# A minibinder on the sheet face of S-adenosylmethionine decarboxylase

The binder covers a surface of S-adenosylmethionine decarboxylase made mostly of β-strands, where aromatic and aliphatic side chains mix with charged ones and loops form much of the border. The binder has 70 residues, arranged as a short N-terminal loop and two helices. All structures here are computed, and effects on binding are inferred from those models rather than measured.

Target sequence: MKNIAPEIFRQRLMVEGFYTITVTREKLDTYLRELAQHLELKIYGDPIIFSPASGMGKEENQGFDAFVPLIDSGISAYVWSAHKFFSIVIYTCKGFDEGKAIAYTKDFFKTTVDVEMMSF

Starting binder: GLVFDEEENNARFEAFLEEMLPLLVQQYKEKGKSDAEARQLAERMVEQERENHQALMEEIRRRLAAEAAQ

Modelled complex:
């Protein structure tokens, strides 16, 4: 991805891994709110959490898609329940501590293997 | 390793964006944005979600290719 506006500050971090907890809509709501608090990022609205109805039909696609708006930015979370796999993307116009984001995410999801991360 | 039906996963994601857009518009309006400002902000966030999802799918493809090579 090329940076088409280098004069505008943006920080983006992707973190993904495998969780061991049971992820529910309520836990994902909590995760997004508390992650923002840990990063000193103010949420602008309630998390939007969507779980495909059985109409998608595919077990491997069951899970959650979620987004919490921050001011001019957001945090996204994607969960694939059959694989116990998560991926989050933090996109901000305000700097945040990536180490805190990674550590909190590992602790919340109780990961037992290394997570993957990519700044972009 | 991970097994994804990419077509079905993309359909799931597009359904999410369709639900997310009007909810974001409503949230921005509740915070005092005009109709036009709320739509513009919501559309910007939806497009950012599309870009983020594309980056995620590229990473998943990379991992699947690496697993198949082993």
């Amino acid at each position: 991805m090329k940076n088409i506006a280098p004069e505008i500050f943006r920080q983006r971090l992707m973190v993904e891994g495998f969780y061991t907890i049971t992820v529910t809509r309520e836990k994902l709501d909590t995760y997004l709110r508390e992650l923002a608090q840990h990063l000193e990022l103010k949420i602008y609205g309630d998390p939007i959490i969507f779980s495909p109805a059985s109409g998608m039909g595919k077990e491997e696609n069951q899970g959650f898609d979620a987004f919490v708006p921050l001011i001019d930015s957001g945090i996204s979370a994607y969960v694939w329940s059959a694989h116990k796999f998560f991926s989050i993307v933090i996109y901000t116009c305000k700097g945040f501590d990536e180490g805190k984001a990674i550590a909190y995410t590992k602790d919340f999801f109780k990961t037992t293997v290394d997570v993957e991360m990519m700044s972009f | 390793g991970l097994v994804f039906d990419e077509e079905e996963n993309n359909a799931r994601f597009e359904a999410f964006l369709e639900e997310m857009l009007p909810l974001l518009v409503q949230q921005y309006k509740e915070k005092g944005k005009s109709d036009a400002e709320a739509r513009q902000l919501a559309e910007r966030m939806v497009e950012q979600e599309r870009e983020n999802h594309q980056a995620l799918m590229e990473e998943i493809r990379r991992r699947l290719a690496a697993e198949a090579a082993q």

Each variant is made from the incumbent, the best design so far, and compared with it. Mutations are always in the binder and carry forward only when their variant becomes the incumbent.

## The two helices against the sheet

Glu59→Ile is predicted to be neutral. In helix 2, the glutamate has no persistent partner, whereas isoleucine rests against target Met14 and Met118. These are chemically suitable neighbours, but the added contact brings no evident benefit.

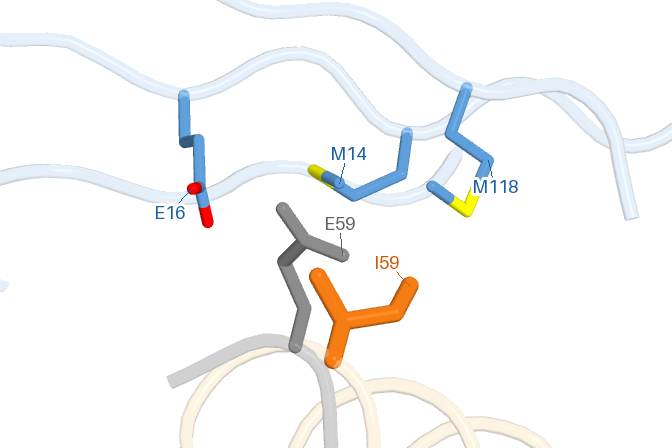
Glu59→Ile near target Met14, Glu16 and Met118, with the old side chain gray, the new one orange and target residues blue. Dashes in these pictures mark polar contacts in a single prediction; the description keeps to bonds found in a majority of the models.

Gln48→Asp leaves predicted binding about the same. Both side chains lie against target Tyr91, so this helix 2 site appears to tolerate a shorter, charged residue. The starting design remains the incumbent.

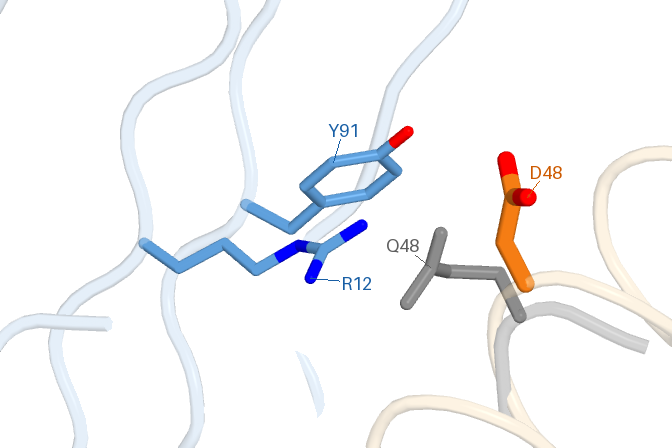
Gln48→Asp with target Arg12 and Tyr91.

Arg12→Asn is predicted to impair binding. From helix 1, the arginine forms a salt bridge with target Asp65 and hydrogen bonds to the backbone of target Asn61, Phe64 and Val79. The variant cannot be placed reliably on the target, so its contacts are unknown. Asparagine probably lacks the reach and charge to maintain that network.

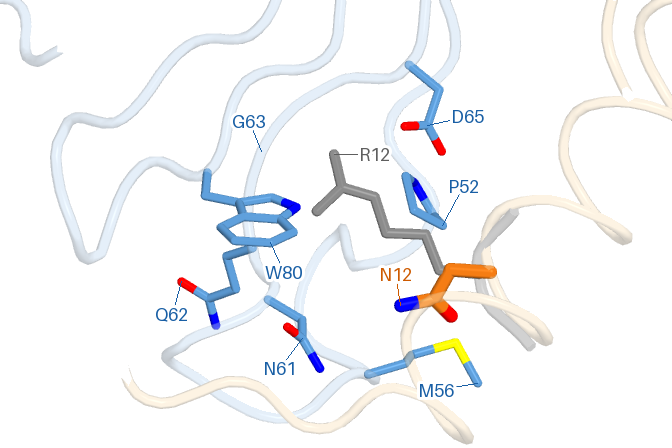
Arg12→Asn among target residues including Asn61, Gly63, Asp65 and Trp80.

Together, Leu2→Ile, Phe16→Tyr, Leu24→Asp and Met45→Asn give a large predicted loss. In the incumbent, binder Leu2 meets target Phe18, His83 and Phe85, and binder Met45 meets target Asp72. Binder Phe16 covers target Phe50, Asp65, Ala66 and Phe67, while binder Leu24 sits against target Ile48, Phe67 and Pro69. The variant's binding mode is uncertain. A charge in the nonpolar setting of position 24 is a plausible cause, but no mutation can be singled out.

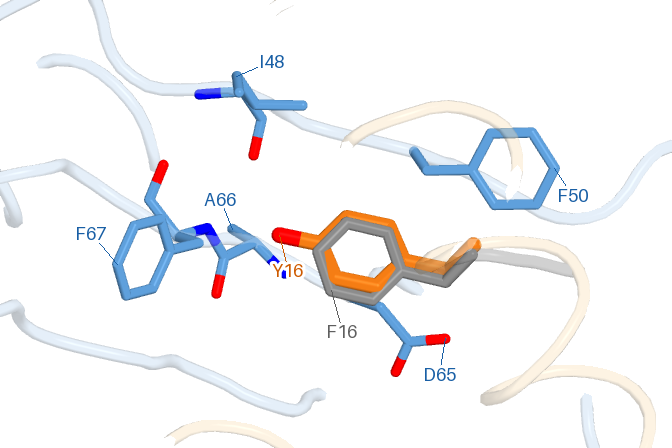
Phe16→Tyr near target Phe50, Asp65, Ala66 and Phe67, with the variant superimposed on the earlier design's pose.

With Glu59→Tyr, predicted binding is essentially unchanged. Unlike the glutamate, the ring reaches target Met14, Glu16 and Met118, and the tyrosine hydrogen-bonds to target Glu116. As with isoleucine, more contact at this position does not translate into a predicted gain.

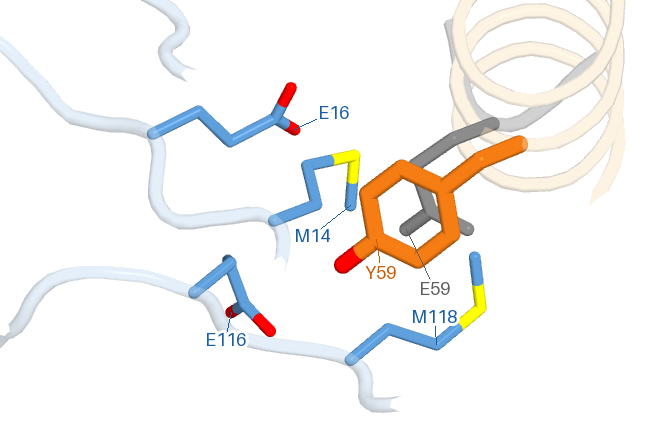
Glu59→Tyr with target Met14, Glu16, Glu116 and Met118.

Arg12→Asn combined with Ala15→Glu is predicted to destabilize the complex. Binder Asn12 only grazes target Asn61 and Asp65, with none of the arginine's bonds. Binder Ala15 fits against target Phe50, whereas glutamate merely brushes that ring and target Met56. Since Arg12→Asn alone is predicted to be deleterious, the missing arginine could account for the result.

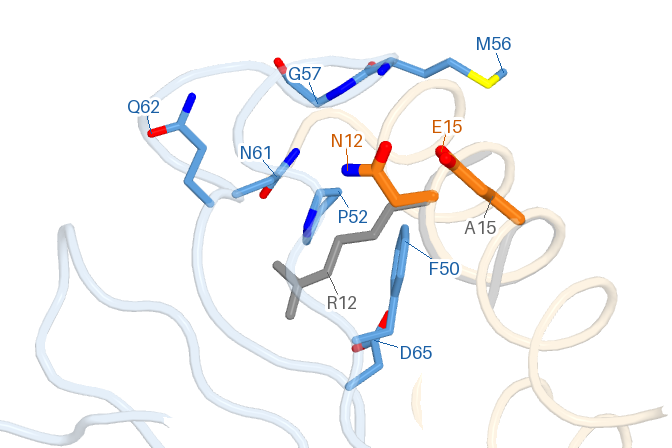
Arg12→Asn and Ala15→Glu near target Phe50, Met56, Asn61 and Asp65.

## The end of helix 1 and the aromatic centre

Lys31→Arg has no appreciable predicted effect. The lysine makes only glancing contact with target Tyr44, in a bordering loop. Arginine lies against that residue and hydrogen-bonds to its backbone, but such a peripheral bond may offer little over a bond to water.

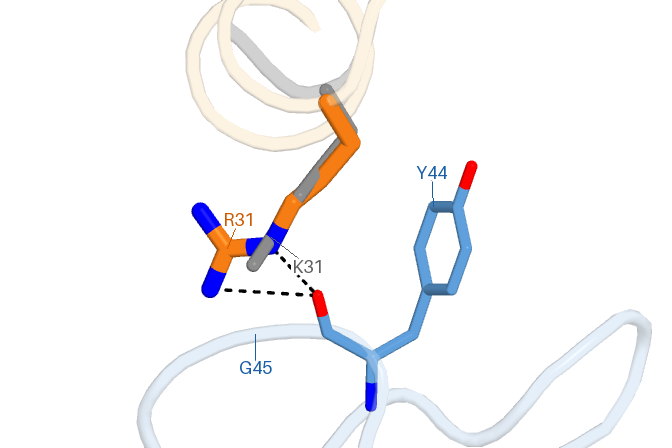
Lys31→Arg beside target Tyr44 and Gly45.

Predicted binding is weaker with Phe16→Val. Valine retains contact with target Phe50 and Asp65 but no longer reaches target Ala66 or Phe67. This single mutation suggests that the site needs a broad side chain to span the strands, and that being hydrophobic is not enough.

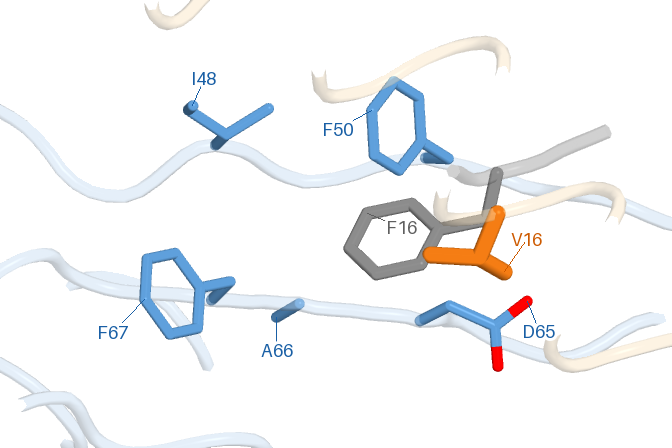
Phe16→Val with target Ile48, Phe50, Asp65, Ala66 and Phe67.

Glu49→Met is predicted to stabilize the complex. The glutamate, in helix 2, lies against target Phe67 and hydrogen-bonds to target Ser76 and Tyr78. Methionine keeps the ring contact and gives up the hydrogen bonds, while binder Leu23 gains contact with target Phe50. A likely explanation is that those bonds do not repay the cost of stripping water from a carboxylate beside an aromatic ring. This variant becomes the incumbent.

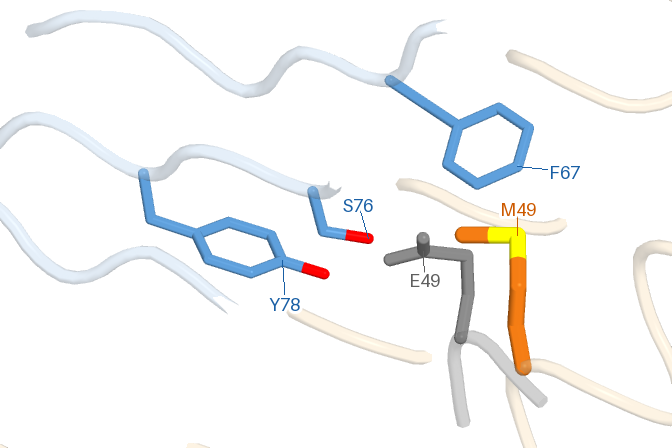
Glu49→Met with target Phe67, Ser76 and Tyr78.

## The N-terminal loop and the body of helix 1

Arg12→Pro produces a large predicted loss. Proline has no lasting contact with the target, so the salt bridge to target Asp65 and the backbone hydrogen bonds disappear. It may also distort helix 1, which would help explain why it fares worse than asparagine.

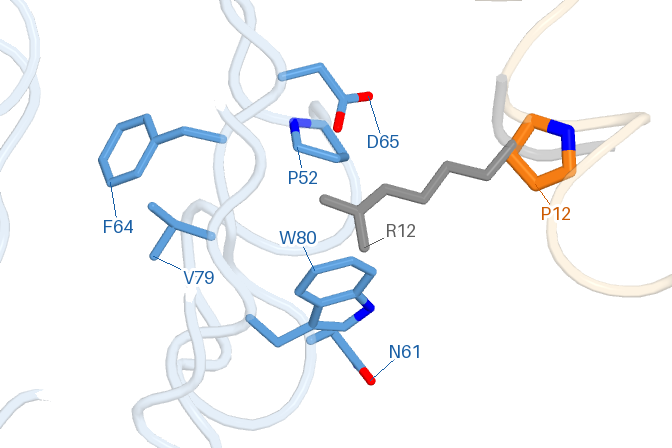
Arg12→Pro near target Asn61, Phe64, Asp65, Val79 and Trp80.

The pair Val3→Pro and Glu19→Arg is predicted to improve binding. In the binder's loop, valine has no regular partner, whereas proline meets target His83. Binder Arg19 keeps the glutamate's contact with target Phe50 and adds a hydrogen bond to the backbone of target Ser51. Proline may steady the loop, and arginine suits an aromatic face with a backbone carbonyl nearby, but their contributions cannot be separated. Both join Met49 in the new incumbent.

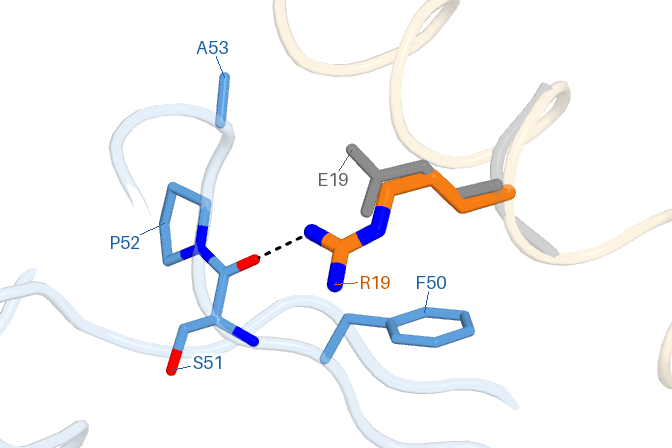
Glu19→Arg beside target Phe50, Ser51, Pro52 and Ala53.

Phe16→Ile with Leu56→Glu is predicted to be strongly deleterious. Isoleucine keeps target Asp65 and Tyr78 but loses target Phe50, Ala66 and Phe67, and binder Arg12 also loses part of its hold. In helix 2, glutamate retains the leucine's contact with target Phe120 but not with target Met14. The poorer coverage at position 16 echoes the valine variant, though the new negative charge may contribute too.

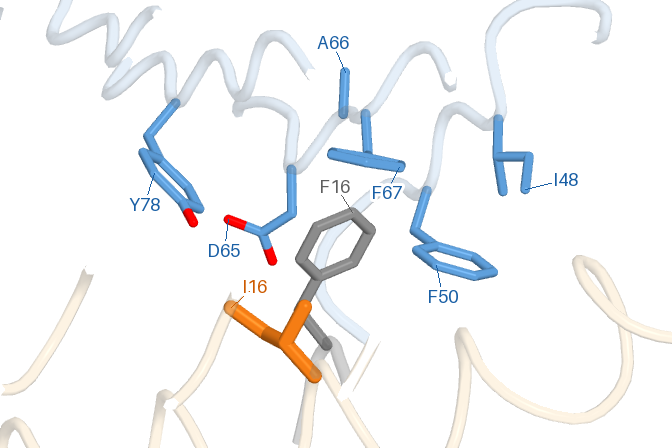
Phe16→Ile with target Phe50, Asp65, Ala66, Phe67 and Tyr78.

Predicted binding is much weaker with Phe16→Tyr and Tyr28→Leu. Binder Tyr16 hydrogen-bonds to target Ser76 and the backbone of target Ala66, but loses contact with target Phe50 and Phe67. Binder Leu28 still meets target Tyr44, although binder Lys31 no longer does. Satisfying the new hydroxyl may pull the ring away from its nonpolar partners, but the effect of the smaller residue at position 28 is not separable.

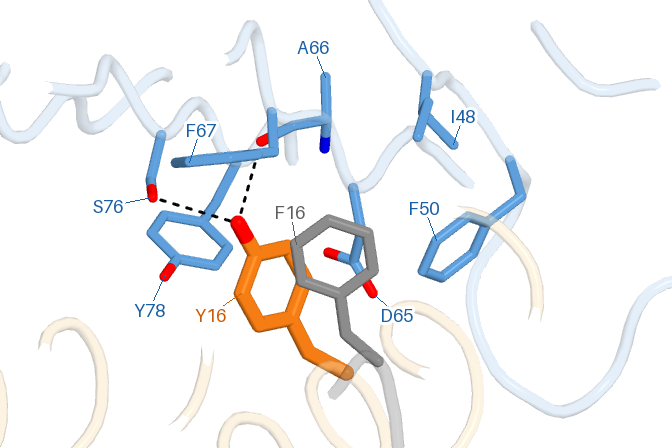
Phe16→Tyr among target residues including Phe50, Ala66, Phe67, Ser76 and Tyr78.

## The flanks of the interface

Leu24→Val together with Gln27→Asp is predicted to impair binding severely. The leucine spans target Ile48, Phe67 and Pro69, whereas valine scarcely reaches Ile48. The glutamine lies along target Gly45 and Ile48 and hydrogen-bonds to the backbone of target Asp46. Aspartate loses that bond and only skims target Tyr44 and Gly45. Shortening both side chains probably loosens this end of helix 1.

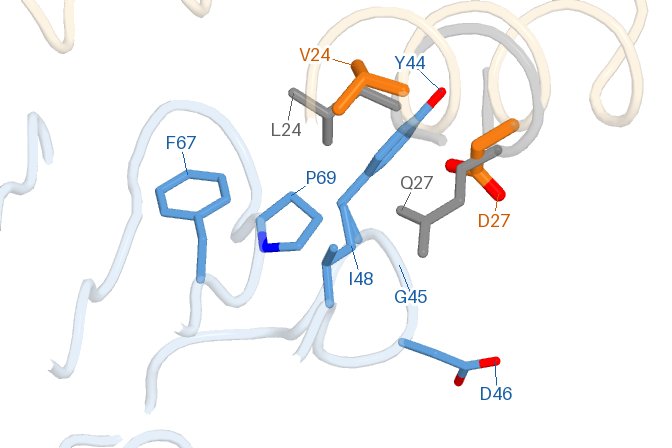
Gln27→Asp and Leu24→Val with target Tyr44, Gly45, Asp46, Ile48, Phe67 and Pro69.

Leu2→Met plus Gln48→Trp gives a predicted loss. Methionine adds target His83 to the leucine's contact with target Phe85, and tryptophan adds target Ser73 to the glutamine's contact with target Tyr91. Elsewhere, binder Phe4, Phe16 and Leu24 lose contact with target Trp80, Tyr78 and Phe67, respectively. The bulky indole may shift the binder, though neither mutation is tested alone.

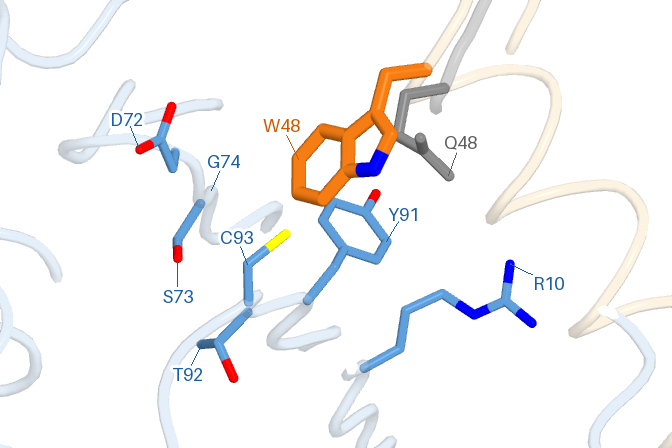
Gln48→Trp among target residues including Arg10, Asp72, Ser73 and Tyr91.

The combination of Asn9→Arg, Met20→Leu, Leu23→Ala and Ala55→Leu is predicted to be beneficial. Binder position 9 exchanges a faint contact with target Trp80 for a salt bridge to target Glu16. Binder Leu20 keeps the methionine's partners, target Ile48 and Phe67, while binder Ala23 retains target Ile48 and gives up target Phe50. Binder Leu55 adds target Arg12 to the alanine's contact with target Phe120. The charge pair and fuller packing are plausible sources of the predicted gain, but the credit belongs to the set. All four mutations pass into the incumbent.

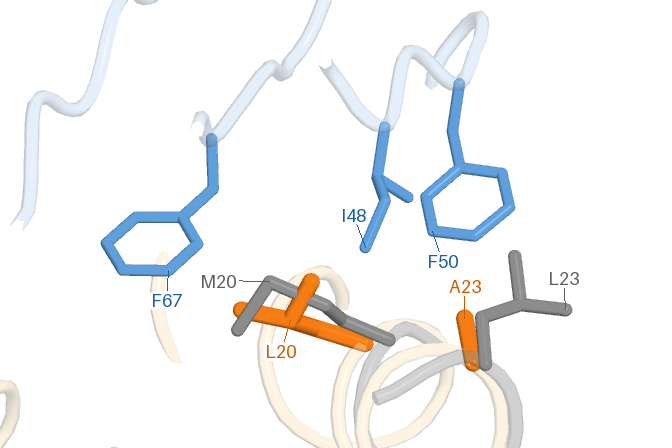
Met20→Leu and Leu23→Ala with target Ile48, Phe50 and Phe67.

Leu2→Ile makes little difference to predicted binding. Leucine now lies against target Glu16, whereas isoleucine meets target Phe18 and Phe85. Meanwhile, binder Phe4 loses target Trp80 and His83, so the loop seems to trade one set of contacts for another. The incumbent keeps leucine.

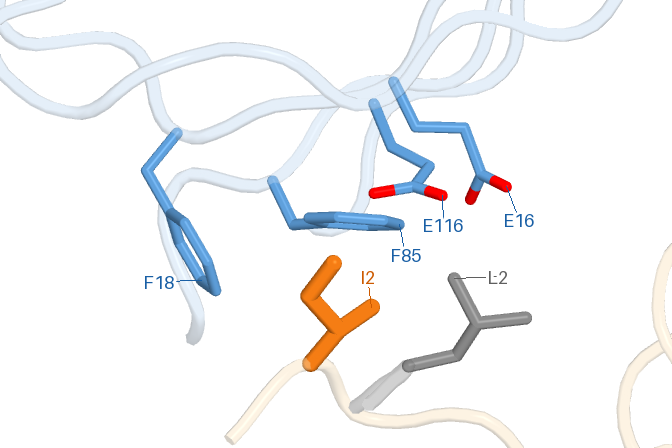
Leu2→Ile near target Glu16, Phe18, Phe85 and Glu116.

Ala23→Met with Leu56→Lys is predicted to be neutral. Methionine adds target Phe50 to the alanine's contact with target Ile48. Lysine keeps the leucine's partners, target Met14 and Phe120, and also reaches target Val89 and Met118, while binder Asn52 loses contact with target Arg12. Lysine's hydrocarbon stem may stand in for leucine, although opposing effects of the two mutations could also cancel. Neither is retained.

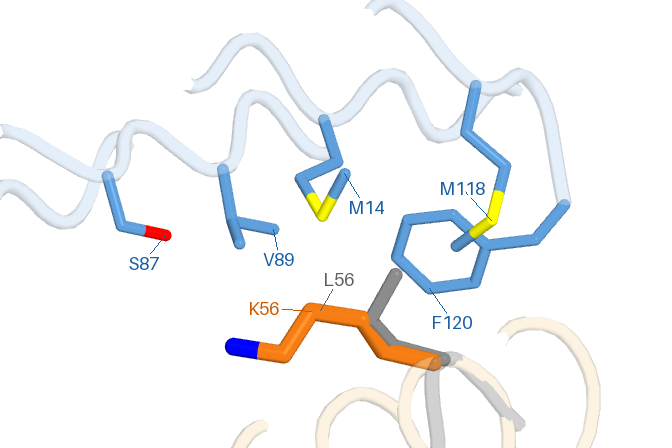
Leu56→Lys with target Met14, Ser87, Val89, Met118 and Phe120.

## The interface as a whole

The best design carries Val3→Pro, Asn9→Arg, Glu19→Arg, Met20→Leu, Leu23→Ala, Glu49→Met and Ala55→Leu. Its predicted binding is much stronger than that of the starting design, and its interface is modelled with confidence.

Final binder: GLPFDEEERNARFEAFLERLLPALVQQYKEKGKSDAEARQLAERMVEQMRENHQLLMEEIRRRLAAEAAQ

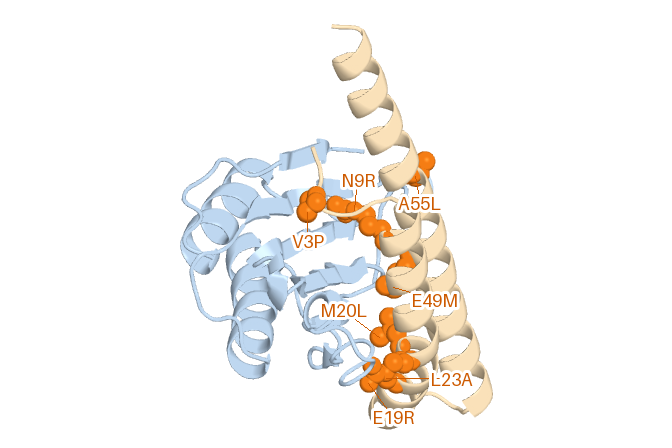
The whole final complex, with the target pale blue, the binder pale orange and side chains that differ from the start shown as orange spheres.

The predictions favor a nonpolar core over target Ile48, Phe50 and Phe67. Binder position 16 is best served by phenylalanine, which spans the strands more fully than valine, isoleucine or tyrosine. Leucines at binder positions 20 and 24 and methionine at 49 complete the cover of target Phe67. At 49, methionine is preferred even to a hydrogen-bonded glutamate.

Around that core, the models favor long polar side chains that reach target carboxylates and backbone. The clearest case is binder Arg12, paired with target Asp65. Binder Arg9 toward target Glu16, Arg19 toward target Ser51 and Gln27 toward target Asp46 follow the pattern, as do the nonpolar contacts of binder Pro3 and Leu55 at the flanks in matching their surroundings, but support for these comes only from combined mutations.

The predictions argue against replacing binder Arg12 with a short residue or proline and against shrinking binder Phe16. Less directly, they disfavor a hydroxyl at 16, short or acidic residues at 24 and 27, glutamate at 56 and tryptophan at 48. Binder positions 2, 31 and 59 tolerate the single mutations tried, but new contacts there bring no predicted gain.